Designing a minibinder against a DUF6756 family protein

The surface this binder covers mixes aromatic rings, including a tryptophan, a tyrosine and two neighbouring histidines, with several negatively charged glutamates. It belongs to a DUF6756 family protein from Betaproteobacteria, and the 94-residue starting minibinder meets it mainly through its second and fourth helices. All the interfaces here are computer models, and each effect on binding is predicted from them rather than measured.

Target sequence: MDTVVDEIRNAVAVLKLPQDAMCLLPDGQSLEVFNSALNRFVSGGDRAWWWESFREPGASVQFSNGDGWKYLPSIAPSENEKVWFVAEESALPHYPVFETTPRIASEVISQCYAFEYYLVAKDLSWLICETHHNVVCAIGPLVEQRLRDNAV

Starting binder: MEPIREVIARILEEAREEGLSVDETFREIAEASRRSFEEADDPEAAAEEAREEYERAAASYPYLSPRERDIVYAEAWRAFGSHGLEEELERLRR

Backbone model:
């Protein structure tokens, strides 16, 4: 019953991506990654809309065309680095987590209806997300600077 | 194919009878909206019609809290934002 996971799987199929390009973690691993990211970045532990309670201010840019996801490859430290992709899904006790790259994530998002997501470095050194207000947020010195550079 | 207005009316009636939260109710309305225009012969027209009915459904709740209003907007954004309807959705943020 996970509509976001179904949309992501359909996007992978439509894009003819390899099966391992956007890999859903087993539920136990998803929970561990989810809790680690939440603890690292979010004060108070609220699982939804993390940007409302980030521990650090980070950087934020509004993309009025709703196309901030196109810039994930240029904001992330490396467009081909393996990262965690946390897809917000209110129907589940924790969000599904995929392993992918910033480039693949951007391609997959282009084929989905809008949803909140959190792109997270595996070492938890940075986070990039997109809010339902078309705002991209970034936490981490390099990604913050790159996000600001895409605003101009 | 059932008109989206009738589907939404049924969802609202069920939500009232079962005491569903705004979150649960508008998640269902948003999903029904997406299905209606994904299967339509004219998806752009169907998305605009579904957006209008979504707004009508939201208007039937006269006393939403600020948090509930943001939920209604977030669900609309998920359903319609990918289809270039952001300007039309701004009324829901009120």
């Amino acid at each position: 019953m996970d509509t976001v996971v179904d949309e992501i799987r359909n996007a992978v199929a439509v894009l003819k991506l390899p099966q391992d390009a956007m890999c859903l973690l087993p539920d136990g691993q998803s929970l561990e990654v989810f809790n680690s990211a939440l603890n690292r970045f979010v004060s108070g532990g609220d699982r939804a809309w993390w940007w409302e309670s980030f521990r650090e201010p980070g950087a934020s840019v509004q993309f009025s065309n709703g196309d901030g996801w196109k810039y994930l490859p240029s904001i992330a430290p490396s467009e081909n680095e393996k990262v965690w992709f946390v897809a917000e899904e209110s129907a589940l006790p924790h969000y599904p987590v995929f392993e992918t790259t910033p480039r693949i994530a951007s391609e997959v998002i282009s084929q989905c209806y809008a949803f909140e997501y959190y792109l997270v470095a595996k070492d938890l050194s940075w986070l990039i997300c997109e809010t339902h207000h078309n705002v991209v947020c970034a936490i981490g010195p390099l990604v913050e600077q790159r996000l600001r550079d895409n605003a101009v | 194919m059932e008109p989206i207005r009738e589907v939404i009316a049924r969802i609202l009636e069920e939500a009232r009878e079962e005491g569903l939260s705004v979150d649960e109710t508008f998640r269902e309305i948003a999903e029904a909206s997406r299905r209606s225009f994904e299967e339509a012969d004219d998806p752009e027209a169907a998305a605009e019609e579904a957006r209008e009915e979504y707004e009508r459904a939201a208007a039937s709740y006269p006393y939403l809290s600020p948090r509930e209003r943001d939920i209604v907007y977030a669900e609309a954004w998920r359903a319609f934002g990918s289809h270039g309807l952001e300007e039309e959705l701004e009324r829901l943020r009120r």

Each candidate makes one replacement in the template, the best binder so far.

What happens on changing the binder's loop residue His83 to Pro?

Result: Predicted binding is much weaker. His83 has no lasting contact with the target, yet with proline the binder cannot be placed reliably. Lost contacts do not explain this, although proline's rigid backbone may disturb the loop.

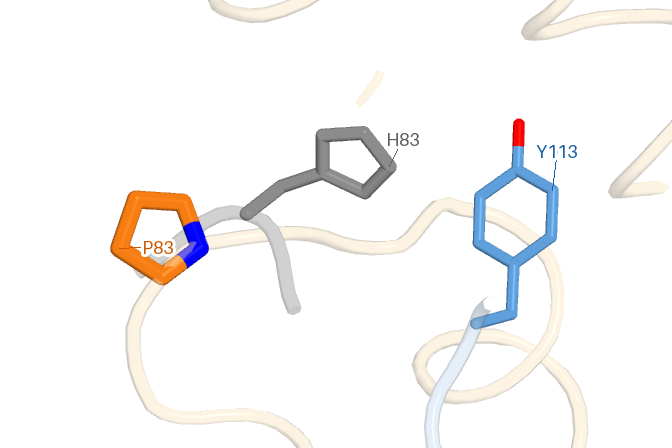
His83 to Pro is overlaid on the template's pose near target Tyr113, with the old side chain gray, the new one orange and target residues blue. Dashes in these pictures mark polar contacts in a single prediction; some don't hold up in repeat predictions, and the text doesn't count them.

How does Arg34 to Val, in the second helix, fare?

Result: This is a far poorer predicted binder. Arg34 forms a salt bridge with target Glu7 and rests against target Tyr113. Short, uncharged valine cannot supply that bridge, which may be why the candidate finds no convincing position.

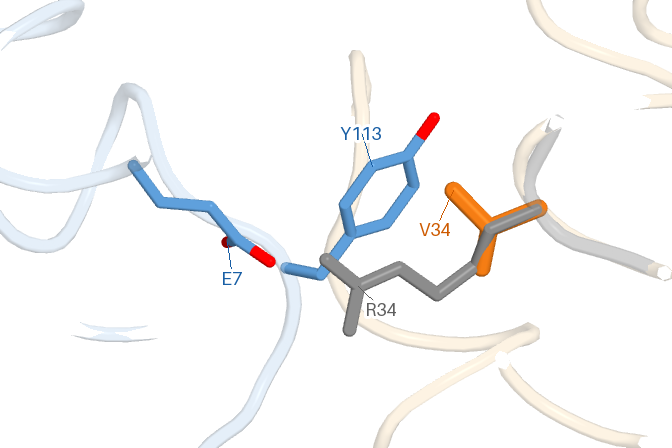
Arg34 to Val is overlaid on the template's pose beside target Glu7 and Tyr113.

What comes of Arg93 to Tyr, in the fifth helix?

Result: Predicted binding weakens sharply. Arg93 lies against target His133 and hydrogen-bonds to it. A stiff ring may be unable to follow arginine's flexible reach, but the new complex is too uncertain to tell.

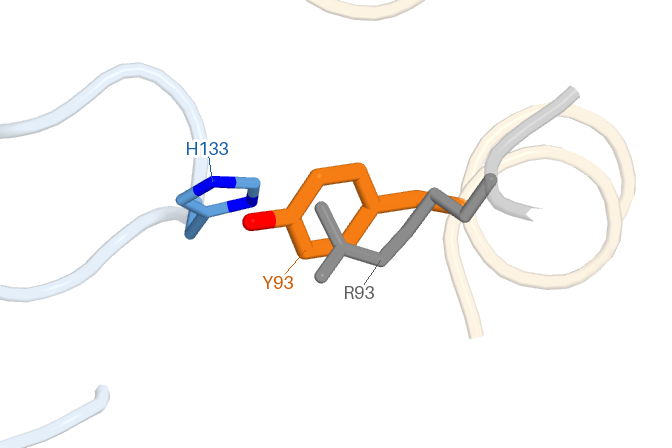
Arg93 to Tyr is overlaid on the template's pose beside target His133.

What does His83 to Gly do in the loop?

Result: The candidate is a much poorer predicted binder. No steady histidine contact is there to lose, yet the docking becomes uncertain. Glycine loosens a backbone while proline stiffens it, so this template may be sensitive to the loop's shape in general.

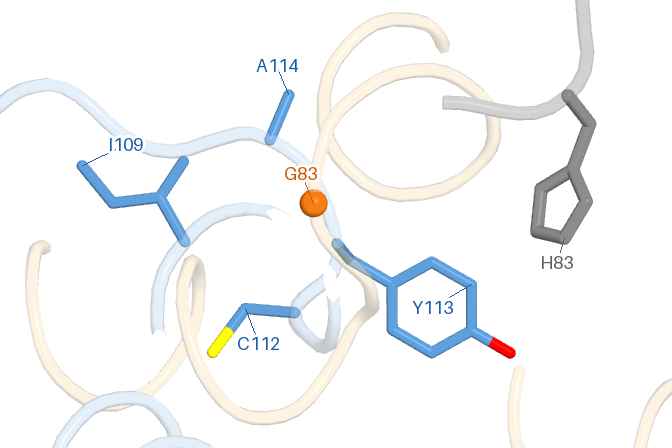
His83 to Gly is overlaid on the template's pose near target Ile109, Cys112, Tyr113 and Ala114.

How about Ile71 to Glu, in the fourth helix?

Result: Binding is predicted to be far weaker. Ile71 sits against target Trp49, whereas the glutamate version has no dependable placement. A negative charge probably suits this aromatic surface less well than a hydrophobic side chain.

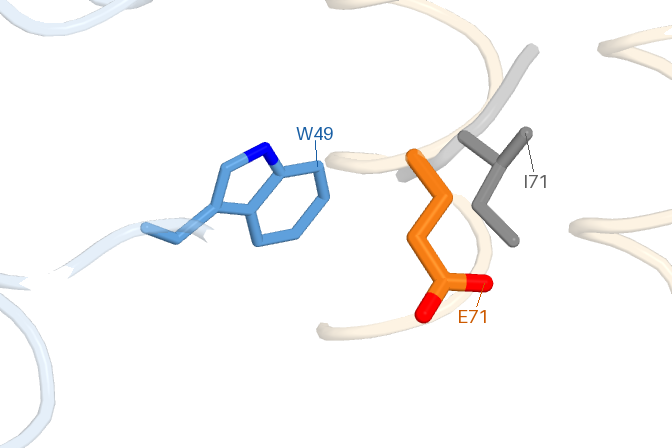
Ile71 to Glu is shown beside target Trp49.

What follows from reversing a charge in the fifth helix, Glu86 to Arg?

Result: Predicted binding is stronger, and this candidate becomes the template. Glu86 only grazes target Asn134, while the longer arginine, a good hydrogen-bond donor, bonds to the backbone of target Asn65. Binder Gly81 also gains a backbone-to-backbone hydrogen bond with target Ala114, and binder Ser82 meets target Tyr113, though binder Arg93 loses its hydrogen bond to target His133. The benefit may partly reflect this wider adjustment.

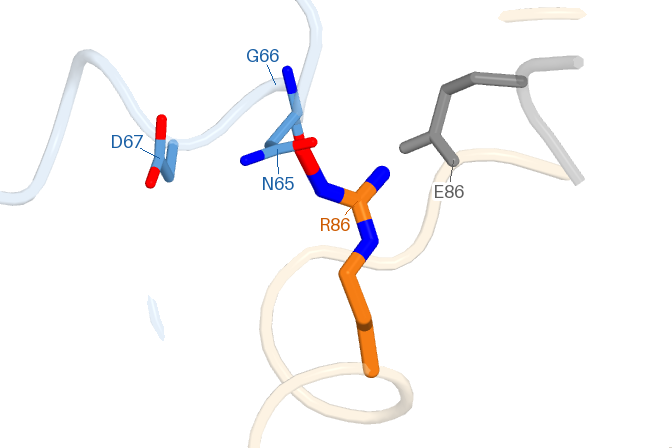
Glu86 to Arg is shown near target Asn65, Gly66 and Asp67, with the old binder overlaid on the new pose.

What is the effect of Arg35 to Gln, in the second helix?

Result: Predicted binding is essentially unchanged, and the template keeps Arg35. Both side chains merely brush target Met1, so the charge here seems to matter little.

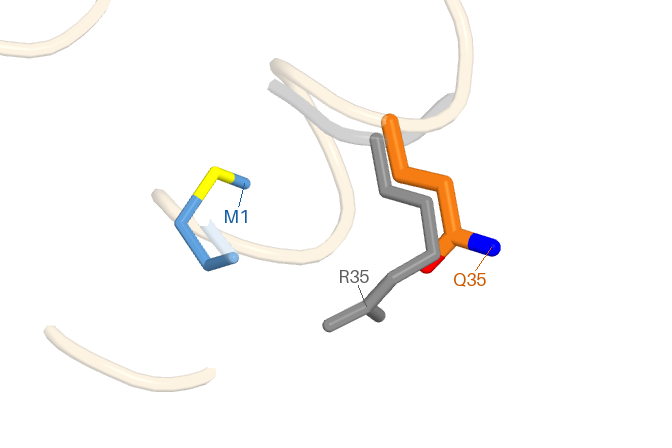
Arg35 to Gln is shown beside target Met1.

How does the fourth helix respond to Ala74 to Tyr?

Result: This is a better predicted binder, and Tyr74 is carried forward with Arg86. Alanine touches target Trp49 and His132. Tyrosine keeps both, reaches target Glu116 and hydrogen-bonds to target Glu88. A ring tipped with a hydroxyl appears well suited to a site where aromatic and acidic residues meet.

There are losses too: binder Glu31 leaves target Met1, binder Trp77 loses its hydrogen bond to target Asn134, and binder Arg78 loses its salt bridge to target Glu116. The gains apparently outweigh them.

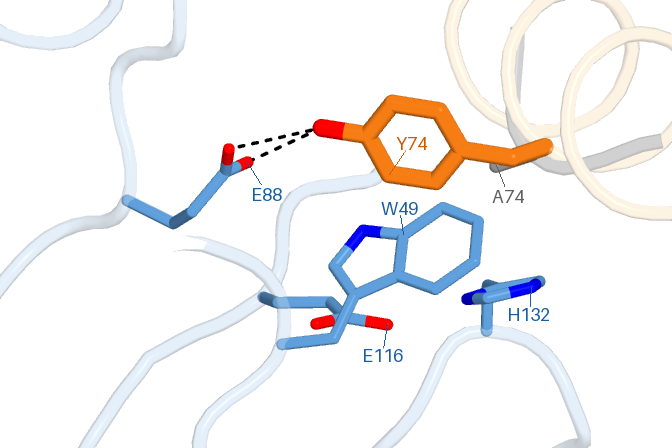
Ala74 to Tyr is shown among target Trp49, Glu88, Glu116 and His132.

And next door, what about Tyr73 to Leu?

Result: Predicted binding becomes much weaker. Both residues lean on target His132, so the contacts alone do not account for it. A flat ring may fit against histidine better than branched leucine does.

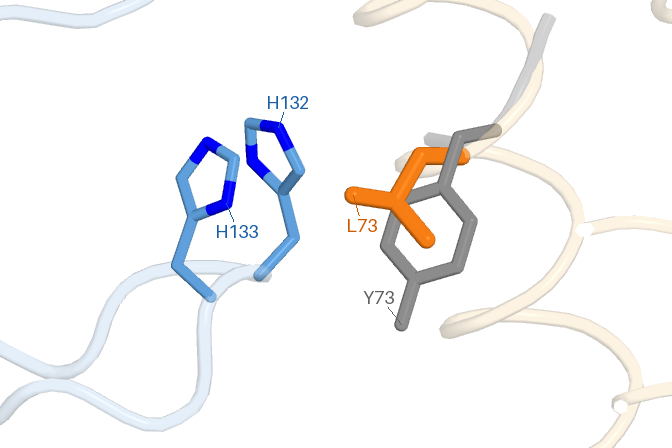
Tyr73 to Leu is shown beside target His132 and His133.

How does the current template take His83 to Ser?

Result: The two are comparable predicted binders, so His83 stays. By now the histidine hydrogen-bonds to target Trp69 and nestles against Trp69, Ile109 and Ala114. Serine still touches Trp69 and bonds to the backbone of Ile109, while binder Tyr74 adds close contact with target Glu88. These exchanges seem to balance.

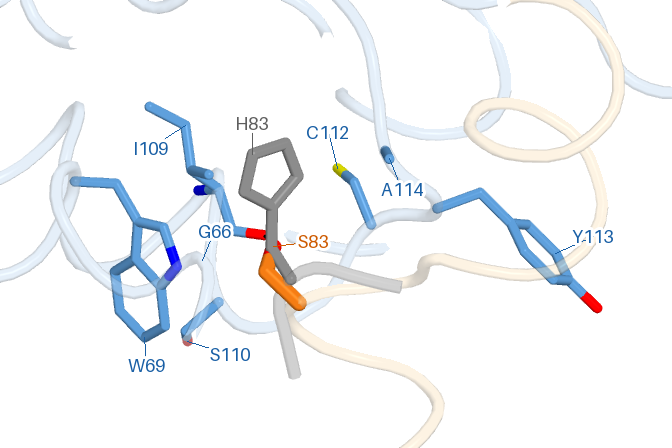
His83 to Ser is shown with nearby target residues including Trp69, Ile109 and Ala114.

Where does Arg78 to His, in the fourth helix, lead?

Result: It gives a far poorer predicted binder. In this template Arg78 makes a salt bridge with target Glu88. Histidine, shorter and mostly neutral, is unlikely to preserve it, and the modelled complex becomes unreliable.

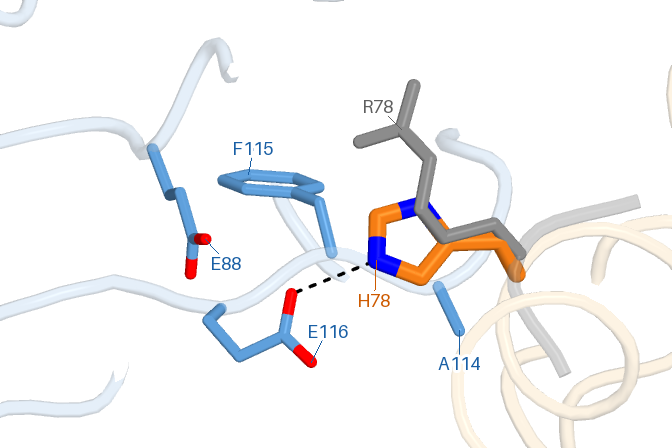
Arg78 to His is shown near target Glu88, Ala114, Phe115 and Glu116.

What if the replacement is Gly81 to Leu, in the loop?

Result: Predicted binding is greatly weakened. The backbone of Gly81 hydrogen-bonds to that of target Ala114, and with leucine no trustworthy arrangement emerges. The close approach may need glycine's small size or unusual backbone angles.

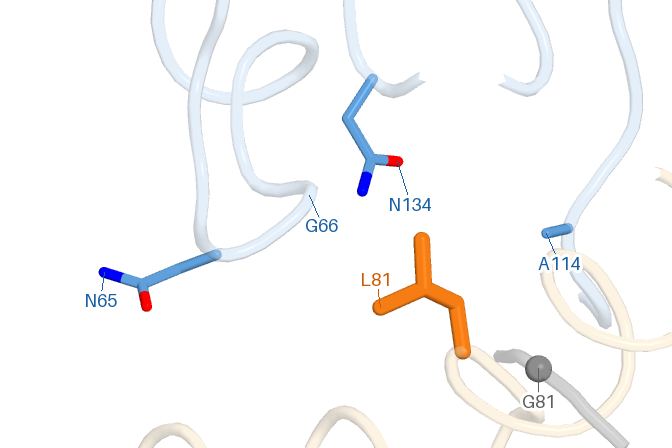
Gly81 to Leu is shown near target Asn65, Gly66, Ala114 and Asn134.

How does Arg27 to Asn, in the second helix, compare?

Result: It is a much poorer predicted binder. Arg27 hydrogen-bonds to the backbone of target Ser90. Asparagine can also donate hydrogen bonds but may be too short, although its uncertain docking leaves this open.

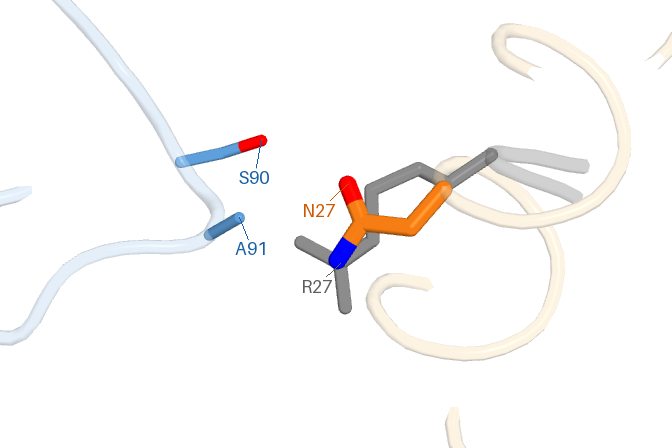
Arg27 to Asn is overlaid on the template's pose near target Ser90 and Ala91.

What does His83 to Pro do in the current template?

Result: Predicted binding is stronger, and Pro83 joins the template. Proline gives up histidine's contacts with target Trp69, Ile109 and Ala114 and settles against target Tyr113, while binder Arg34 gains contact with target Met1. Proline rings often pair well with aromatic ones, but that cannot be the whole explanation, since the same replacement does badly in the starting design. Arg86, Tyr74 or both probably position the loop so that proline fits.

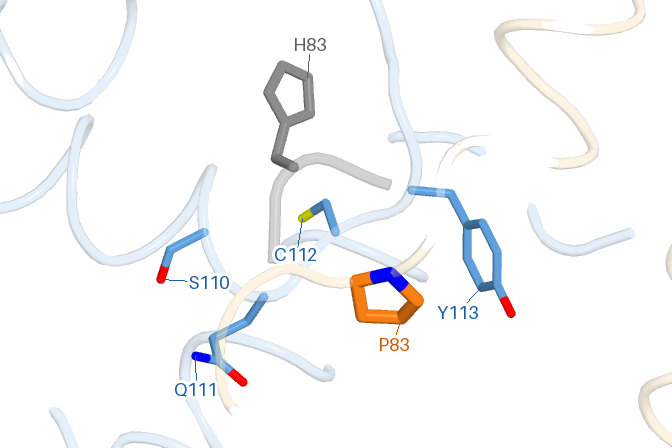
His83 to Pro is shown near target Ser110, Gln111, Cys112 and Tyr113, with the old binder overlaid on the new pose.

What about the adjacent loop replacement, Ser82 to Phe?

Result: The candidate is a far poorer predicted binder. Serine lightly touches target Cys112 and Tyr113, while phenylalanine finds no lasting partner. The binder shifts, and its Trp77 loses contact with target Thr131, suggesting that the bulky ring is hard to accommodate.

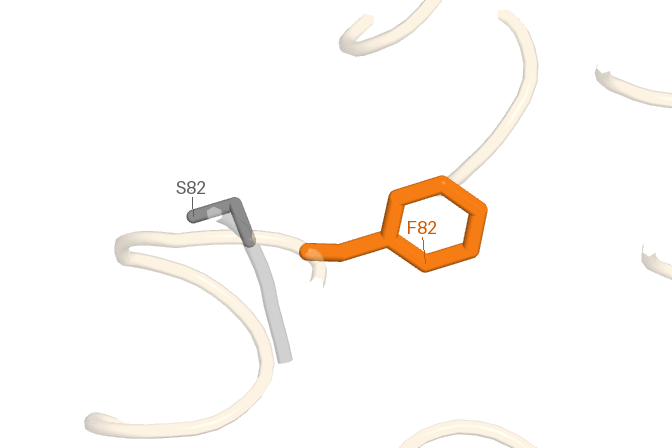
Ser82 to Phe is shown with the old binder overlaid on the new pose and no target residue close enough to draw.

What happens with Arg56 to Ala, in the third helix?

Result: Predicted binding is much weaker. Neither residue keeps contact with the target, so the interface offers no direct explanation. Arg56 may help support the binder's own fold.

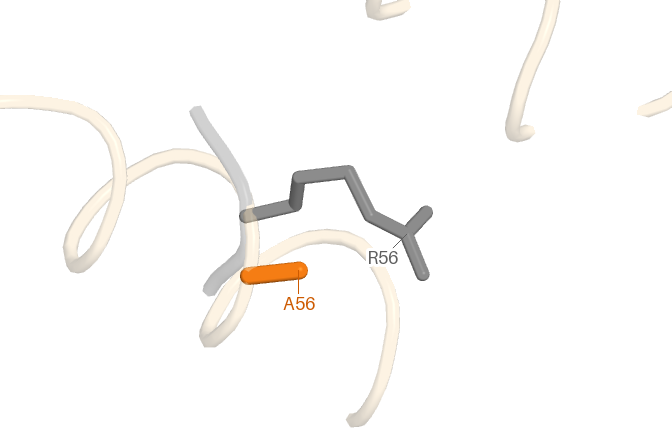
Arg56 to Ala is shown with no target residue near enough to draw.

The best design overall combines Glu86 to Arg, Ala74 to Tyr and His83 to Pro. It is a far better predicted binder than the start, and its interface is modelled with confidence.

Final binder: MEPIREVIARILEEAREEGLSVDETFREIAEASRRSFEEADDPEAAAEEAREEYERAAASYPYLSPRERDIVYYEAWRAFGSPGLREELERLRR

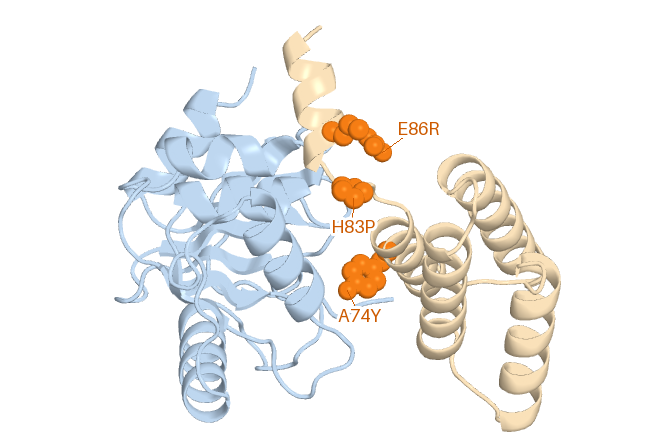
The final complex shows the target in pale blue, the binder in pale orange and the side chains that differ from the start as orange spheres.

The predictions favor an aromatic centre on the binder's fourth helix: Tyr73 against target His132, Tyr74 reaching target Trp49, His132 and Glu88, and Trp77 covering target Ala114 to Glu116, Thr131 and His132. Around it, they favor long arginines at binder positions 27, 34, 78 and 86, able to reach target glutamates or backbone, though only Arg34 is among the final model's main contacts. Binder Arg34, Phe37 and Pro83 gather on target Tyr113, with proline favored only once Arg86 and Tyr74 are present. Binder Gly81 and Gly84 supply backbone hydrogen bonds to target Ala114 and Ser110.

On the binder, the predictions argue against bulky side chains at 81 and 82, a negative charge at 71, losing the ring at 73 and shortening the arginines at 27, 34 or 78. They also favor keeping Arg56 and Arg93, even though neither features in the final interface.